# Side-chain swaps in a nanobody against signal peptidase I

The target was signal peptidase I from Katanobacteria, possibly a single domain of it.

Target sequence: MSQIETGNLNKKTLENPETRGWVLGNFIDLSLPFHSKDVEIKWGRHKKGETKDSAYVDVPTKALAILIYGKLSIKFPEQDQDIVLEKEGDYIYNEGRLHHILNVFEDSLLITIRWPSLKA

Starting nanobody, numbered sequentially like the target: QVQLQESGGGLVQAGGSLRLSCAASGNIISTSDNGWYRQAPGKEREFVASIDSSGETFYADSVKGRFTISRDNAKNTVYLQMNSLKPEDTAVYYCAVDNGSSWSSGPHYDYWGQGTQVTVSS

In silico complex, binder last:
């Protein structure tokens, strides 16, 4: 029989807060269905007023961040860009992990997909 | 490079309290996710508590209601208040900082302290 797993990612991430929203990737036990070396996924809930300044990381990964609801901005100081995500489906694609500054204007859900999923 | 220094560990009797501090060498605490982990001899390092960049806090079931994580942005410091301590809380306690955003690596933290010993006697 095929194995089917269902659930709710809000519930899963709230009940497992040590994962900090990361639900799929190379950091998952190899025997579990959400393990993957090819891709990693974050279910990112962000509260209004959050600000985060994330340093550059020299890694060869690609990233796609997708706004599901809410409103936030990501500034890339070294690229001189300030991107506002405010409509369902608004996205940012980038290569590497660029220095950026997050500001959250409304409670938001942002799904981040990165590939490949590198093991620390 | 960020350096993290824990303090406040020591020996305490069961039922007692300790407050752990983690000072960061950079002004990054207010815009980072911060966590406390612990490791007892012969066991794997385990999650204790975290506070995200929005100020929301999370706890392992084993410490809920007894431990409180907080931070003081002006002092660039994260705290773990530990009350009603039990012998099973005996461990080396590590603070950790992740200053990434939605693009951060999995559940891994970027920086770790060297740890502070907490010993709870009966």
């Amino acid at each position: 029989m095929s194995q089917i797993e269902t659930g709710n990612l809000n519930k899963k991430t709230l009940e497992n807060p040590e994962t900090r929203g990361w639900v799929l990737g190379n950091f998952i036990d190899l025997s579990l269905p959400f393990h993957s070396k090819d891709v990693e996924i974050k279910w990112g809930r962000h509260k209004k007023g959050e600000t985060k300044d994330s340093a550059y990381v020299d890694v060869p990964t690609k990233a796609l961040a997708i706004l599901i609801y809410g409103k936030l901005s990501i500034k890339f100081p070294e690229q001189d860009q300030d991107i506002v995500l405010e409509k369902e489906g608004d996205y940012i694609y980038n290569e590497g992990r660029l220095h950026h500054i997050l500001n959250v204007f409304e409670d938001s859900l942002l799904i981040t997909i990165r590939w490949p999923s590198l093991k620390a | 490079q960020v350096q993290l220094q824990e303090s406040g560990g020591g020996l305490v009797q069961a039922g007692g309290s300790l407050r752990l501090s983690c000072a960061a060498s950079g002004n990054i605490i207010s815009t980072s996710d911060n966590g406390w982990y612990r490791q007892a001899p012969g066991k794997e390092r385990e999650f204790v508590a975290s506070i995200d960049s929005s100020g929301e806090t999370f706890y392992a079931d084993s410490v809920k209601g007894r431990f409180t994580i907080s931070r003081d942005n002006a002092k660039n410091t994260v705290y773990l208040q530990m009350n009603s301590l039990k012998p099973e809380d005996t461990a080396v306690y590590y603070c950790a900082v992740d200053n990434g955003s939605s693009w951060s690596s999995g559940p891994h933290y970027d920086y770790w302290g060297q740890g502070t010993q907490v010993t709870v006697s009966s």

All structures and binding changes came from computational prediction, and none was measured in the laboratory.

## 1. F58G

In the nanobody's CDR2, F58 lay against target P17. Swapping it for glycine was predicted to boost binding, and the mutant became the baseline. G58 only grazed P17, but binder S53 and S54 gained contacts with target K52 and K47, and binder Y109 formed a hydrogen bond to target R20. Removing the ring may have let the nanobody settle more favorably.

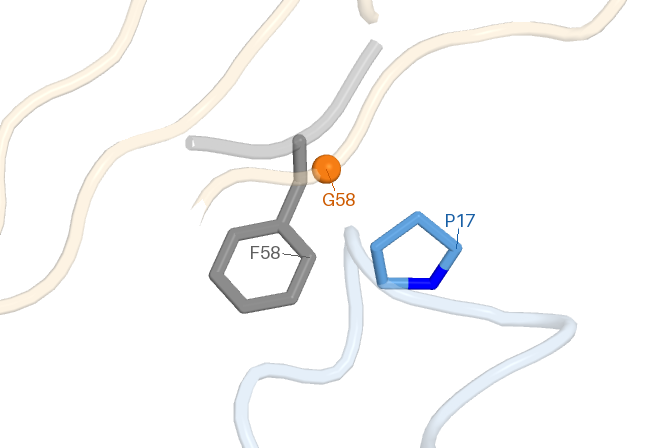
F58G beside target P17, with the old side chain in gray, the new one in orange and target residues in blue. Each close-up shows one of several predicted models, with close polar atoms joined by dashes; some don't hold up in repeat predictions, and the text doesn't count them.

## 2. G106Y

The backbone of CDR3 residue G106 was hydrogen-bonded to target W22. Tyrosine here was predicted to diminish binding. It rested against W22 without that bond, while binder P107 lost its packing on target T19 and W22, and binder Y109 its hydrogen bond to target R20. The loop probably needed glycine's small size or backbone freedom.

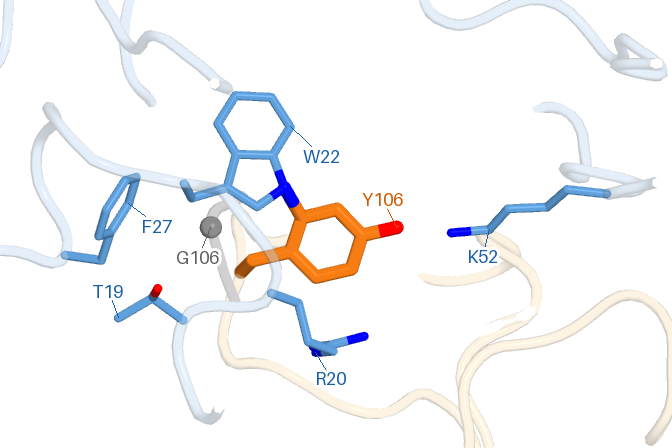
G106Y with target T19, R20, W22, F27 and K52.

## 3. S54H

S54, in CDR2, contacted target K47 and E50. The histidine mutant was predicted to diminish binding sharply. H54 kept both contacts and added a hydrogen bond to E50, but neighboring binder S53 no longer packed against that glutamate. The ring may have crowded the turn, although the contacts did not explain so large a loss.

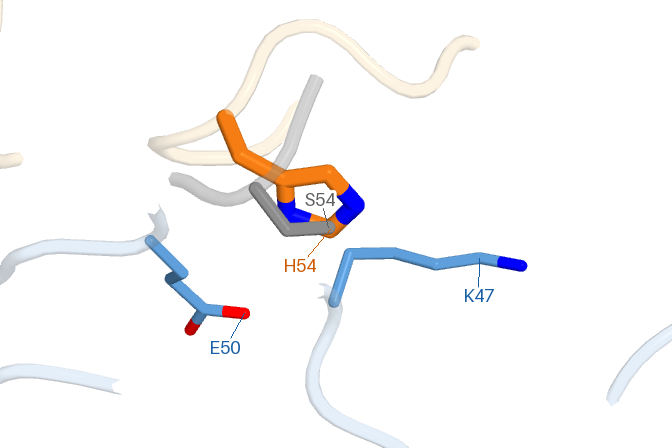
S54H with target K47 and E50.

## 4. D33Q

From CDR1, D33 packed against target R20 and formed salt bridges with both R20 and K52. A steep fall in predicted binding followed the swap to glutamine, and the nanobody could not be placed reliably. A neutral amide cannot form salt bridges, so the negative charge was likely an important anchor.

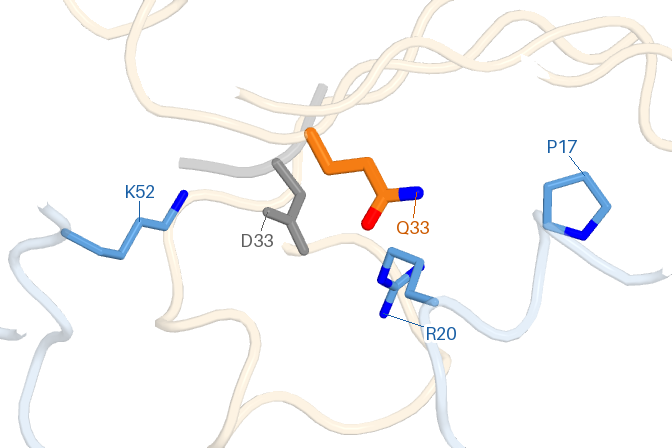
D33Q with target P17, R20 and K52.

## 5. S101W

CDR3 residue S101 only brushed target A55 and V57. Tryptophan was predicted to diminish binding greatly. It packed against A55, while the backbone bond from binder G106 to target W22 disappeared. Despite its hydrophobic neighbors, the indole was perhaps too bulky to fit without disturbing the loop.

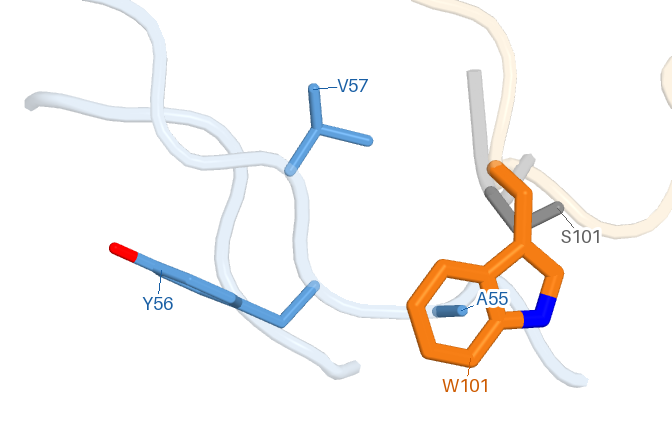
S101W with target A55, Y56 and V57.

## 6. G106I

Isoleucine replaced the CDR3 glycine whose backbone bonded to target W22. This swap was predicted to diminish binding. I106 reached target F27 but gave up the hydrogen bond. Aromatic and branched side chains had both cost more than their packing returned, suggesting that loop shape mattered most here.

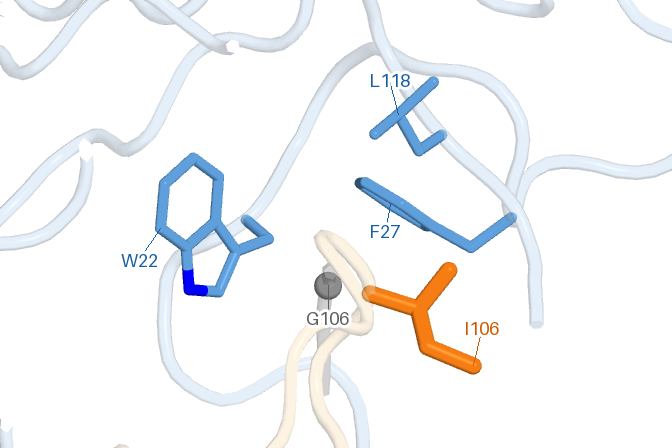
G106I with target W22, F27 and L118.

## 7. D52E

D52, in CDR2, had no consistent contact with the target. Lengthening it to glutamate was predicted to boost binding, and the baseline became F58G+D52E. E52 packed against target R20, and framework Y37 gained a hydrogen bond to target E18, although binder W103 lost a backbone bond to target R97. The extra methylene plausibly brought the acid nearer the positive arginine, though no salt bridge appeared.

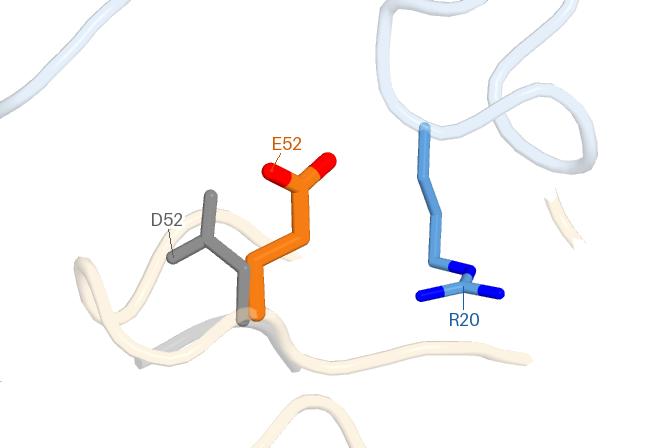
D52E beside target R20.

## 8. S104R

S104 of CDR3 used its backbone to hydrogen-bond with target R97. With arginine in its place, predicted binding was essentially unchanged, and the swap was not kept. R104 retained the bond and contacted target A120, while binder W103 regained its bond to R97. An interaction made through the backbone probably left the side chain some freedom.

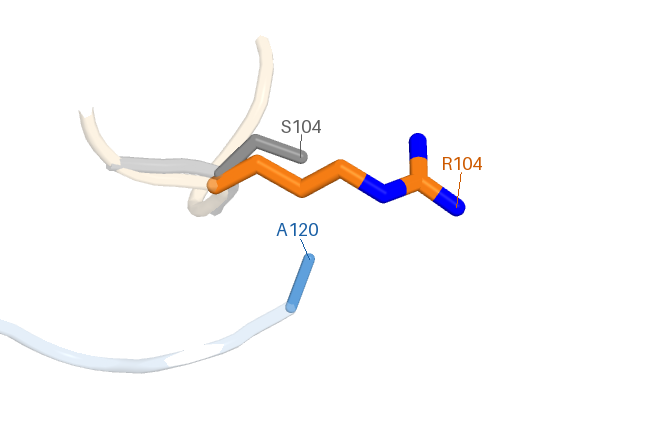
S104R beside target A120.

## 9. G100D

G100, also in CDR3, lightly touched target A55, Y56, V57 and R97. Aspartate was predicted to leave binding about the same, so the baseline stood. D100 nevertheless packed against target S54 and formed salt bridges with target R97 and R114. The cost of stripping water from these charges, or of restricting the backbone, may have offset the gain.

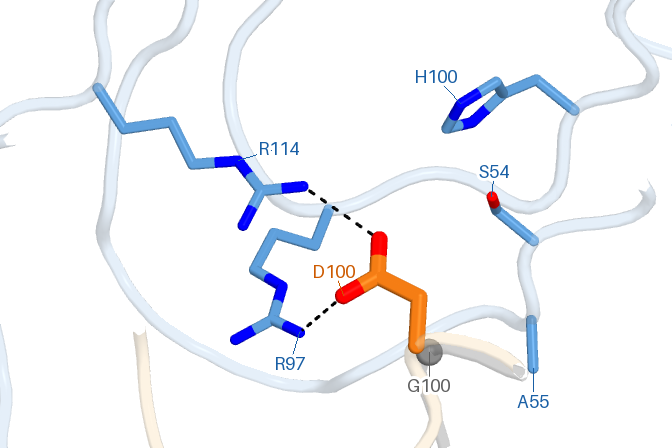
G100D with target S54, A55, R97, H100 and R114.

## 10. E52Y

The glutamate introduced into CDR2 lay against target R20. Exchanging it for tyrosine was predicted to diminish binding severely. Y52 still touched R20 and hydrogen-bonded to the backbone of target P17, and CDR3 gained bonds to target R97 and A120. However, binder Y37 lost its bond to target E18, and binder W103 its packing on target L118. Touching R20 seemed insufficient without a flexible, acidic side chain.

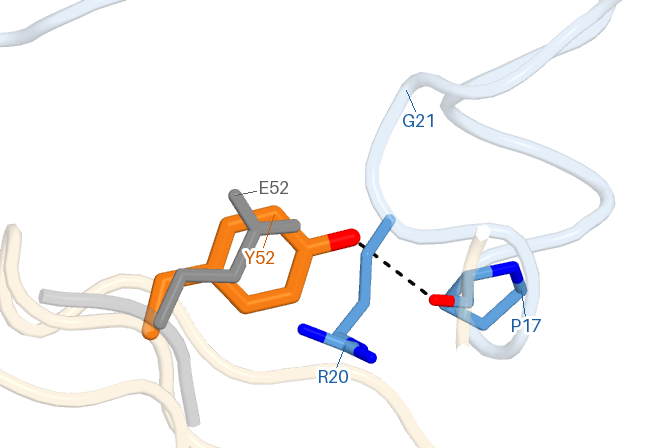
E52Y with target P17, R20 and G21.

## 11. G58D

G58 of CDR2 made only glancing contact with target P17. Aspartate here was predicted to diminish binding drastically, and no dependable binding arrangement emerged. Added volume and a charge beside the nonpolar proline were both possible causes.

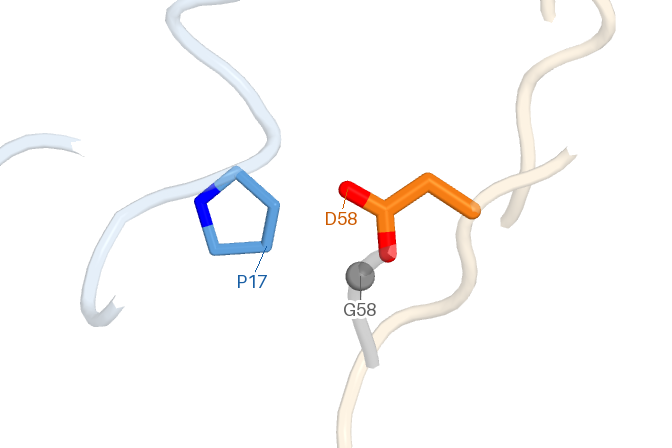
G58D beside target P17.

## 12. S53D

In CDR2, S53 hydrogen-bonded to target E50 and packed against E50 and K52. Predicted binding dropped heavily with aspartate. The new residue still touched K52 but put a negative charge close to E50, making repulsion the likely cause. Binder T31, Y37 and E52 also lost interactions with target D53, E18 and R20, respectively.

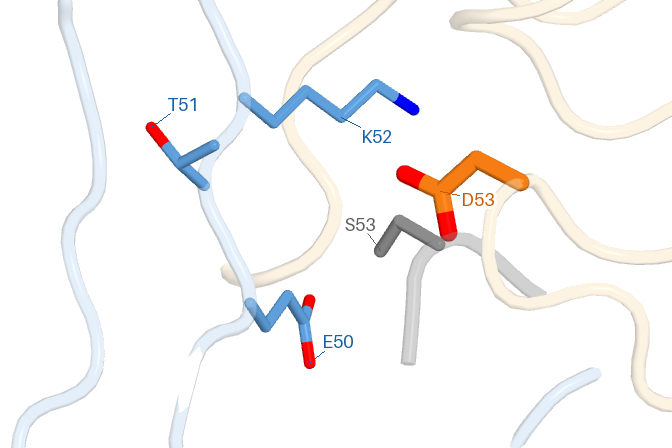
S53D with target E50, T51 and K52.

## 13. G58L

Leucine was substituted for the CDR2 glycine that grazed target P17. The mutant was predicted to diminish binding by a wide margin, and its position on the target was uncertain. Since both a hydrophobic and an acidic residue had fared badly, limited room seemed a better explanation than polarity.

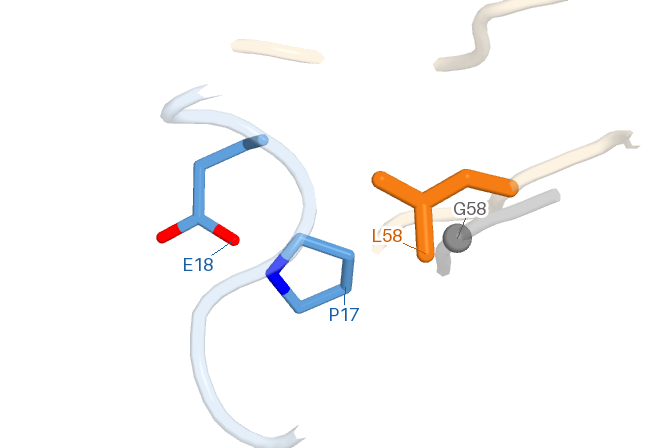
G58L with target P17 and E18.

## 14. W103D

W103, in CDR3, packed against target V59 and L118. The swap to aspartate was predicted to boost binding and was carried into the baseline. D103 only skimmed target V57, V59, R97 and L118, while binder G100 gained a backbone hydrogen bond to R97. Losing the indole may have eased the loop's fit, and an acid may have suited the nearby arginine, but the contacts did not establish either cause.

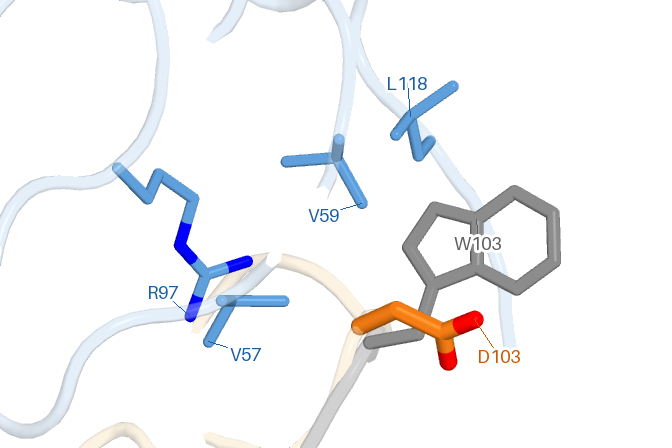
W103D with target V57, V59, R97 and L118.

## 15. G58S

Serine took the place of G58, which had scarcely met target P17. This was predicted to diminish binding. S58 packed against P17, but framework F47 lost its own contact with that proline. Hydrogen bonds from binder Y37 to target E18 and from the binder S54 backbone to target E50 also vanished. Even a small side chain apparently shifted the fit.

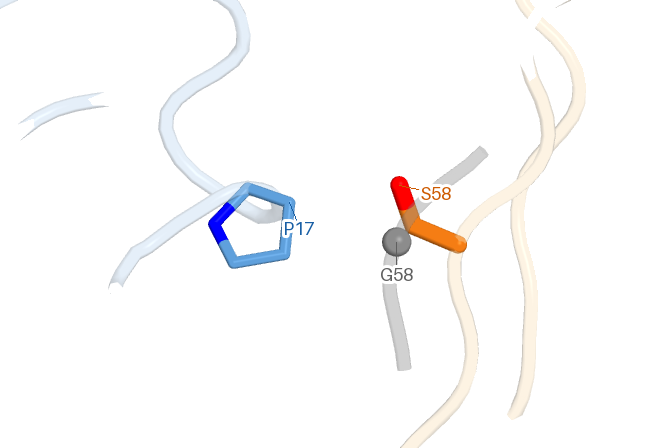
G58S beside target P17.

## 16. G58A

Alanine added just a methyl group to the CDR2 position skirting target P17. It, too, was predicted to diminish binding. A58 contacted P17 at the expense of the same three interactions as serine, suggesting that the difficulty lay in having a side chain at all.

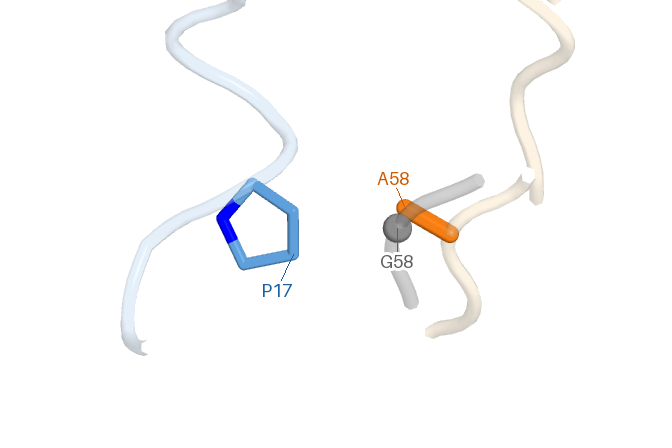
G58A beside target P17.

## 17. S101G

S101 of CDR3 remained in faint contact with target A55 and V57. Glycine made no appreciable difference to predicted binding and was not adopted. The faint contacts persisted, although binder G100 and G106 lost their backbone bonds to target R97 and W22. The serine hydroxyl thus seemed dispensable, and the lost W22 bond alone was unlikely to explain the earlier results for S101W or position 106.

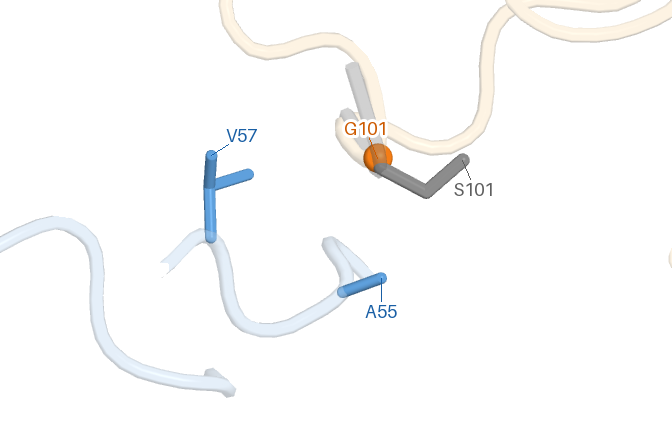
S101G with target A55 and V57.

## What the predictions favored

The best design was F58G+D52E+W103D. It was predicted to boost binding greatly over the starting nanobody, and its interface was modelled with confidence.

Final sequence: QVQLQESGGGLVQAGGSLRLSCAASGNIISTSDNGWYRQAPGKEREFVASIESSGETGYADSVKGRFTISRDNAKNTVYLQMNSLKPEDTAVYYCAVDNGSSDSSGPHYDYWGQGTQVTVSS

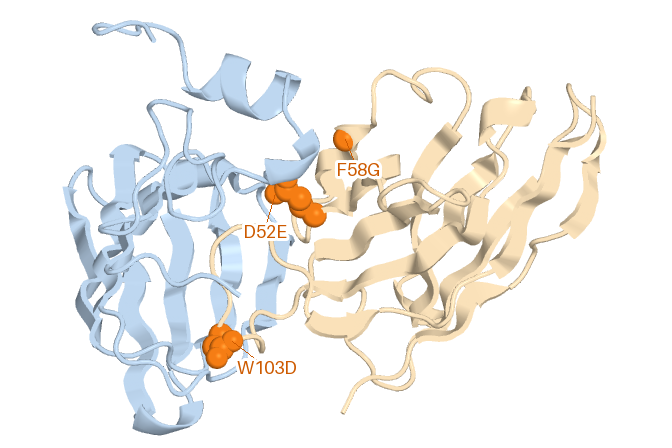
The final complex, with the target in pale blue, the nanobody in pale orange and side chains differing from the start as orange spheres.

Target R20 was central to the modelled interface. Binder D33 and D98 formed salt bridges with it, E52 and Y109 lay against it, and the backbones of P107 and H108 hydrogen-bonded to it. The predictions favored acids here, specifically aspartate at 33, which also reached target K52, and glutamate at 52.

Beside target P17 and E18, the predictions favored glycine at binder position 58 over every alternative tried, apparently leaving framework F47 and Y37 free to engage. Near target E50, they favored small, neutral serines at 53 and 54. CDR3 held target W22, R97 and L118 largely through its backbone, with binder P107 packing against target T19, W22 and F27. This loop fared best with glycine at 106, a small residue at 101 and aspartate rather than tryptophan at 103, while 100 and 104 each tolerated a charged swap without benefit.

The changes to avoid, according to the predictions, were removing the acids at binder positions 33 and 52, placing an acid at 53 against target E50, and adding bulk at 54, 58, 101 or 106, even where it created a new contact.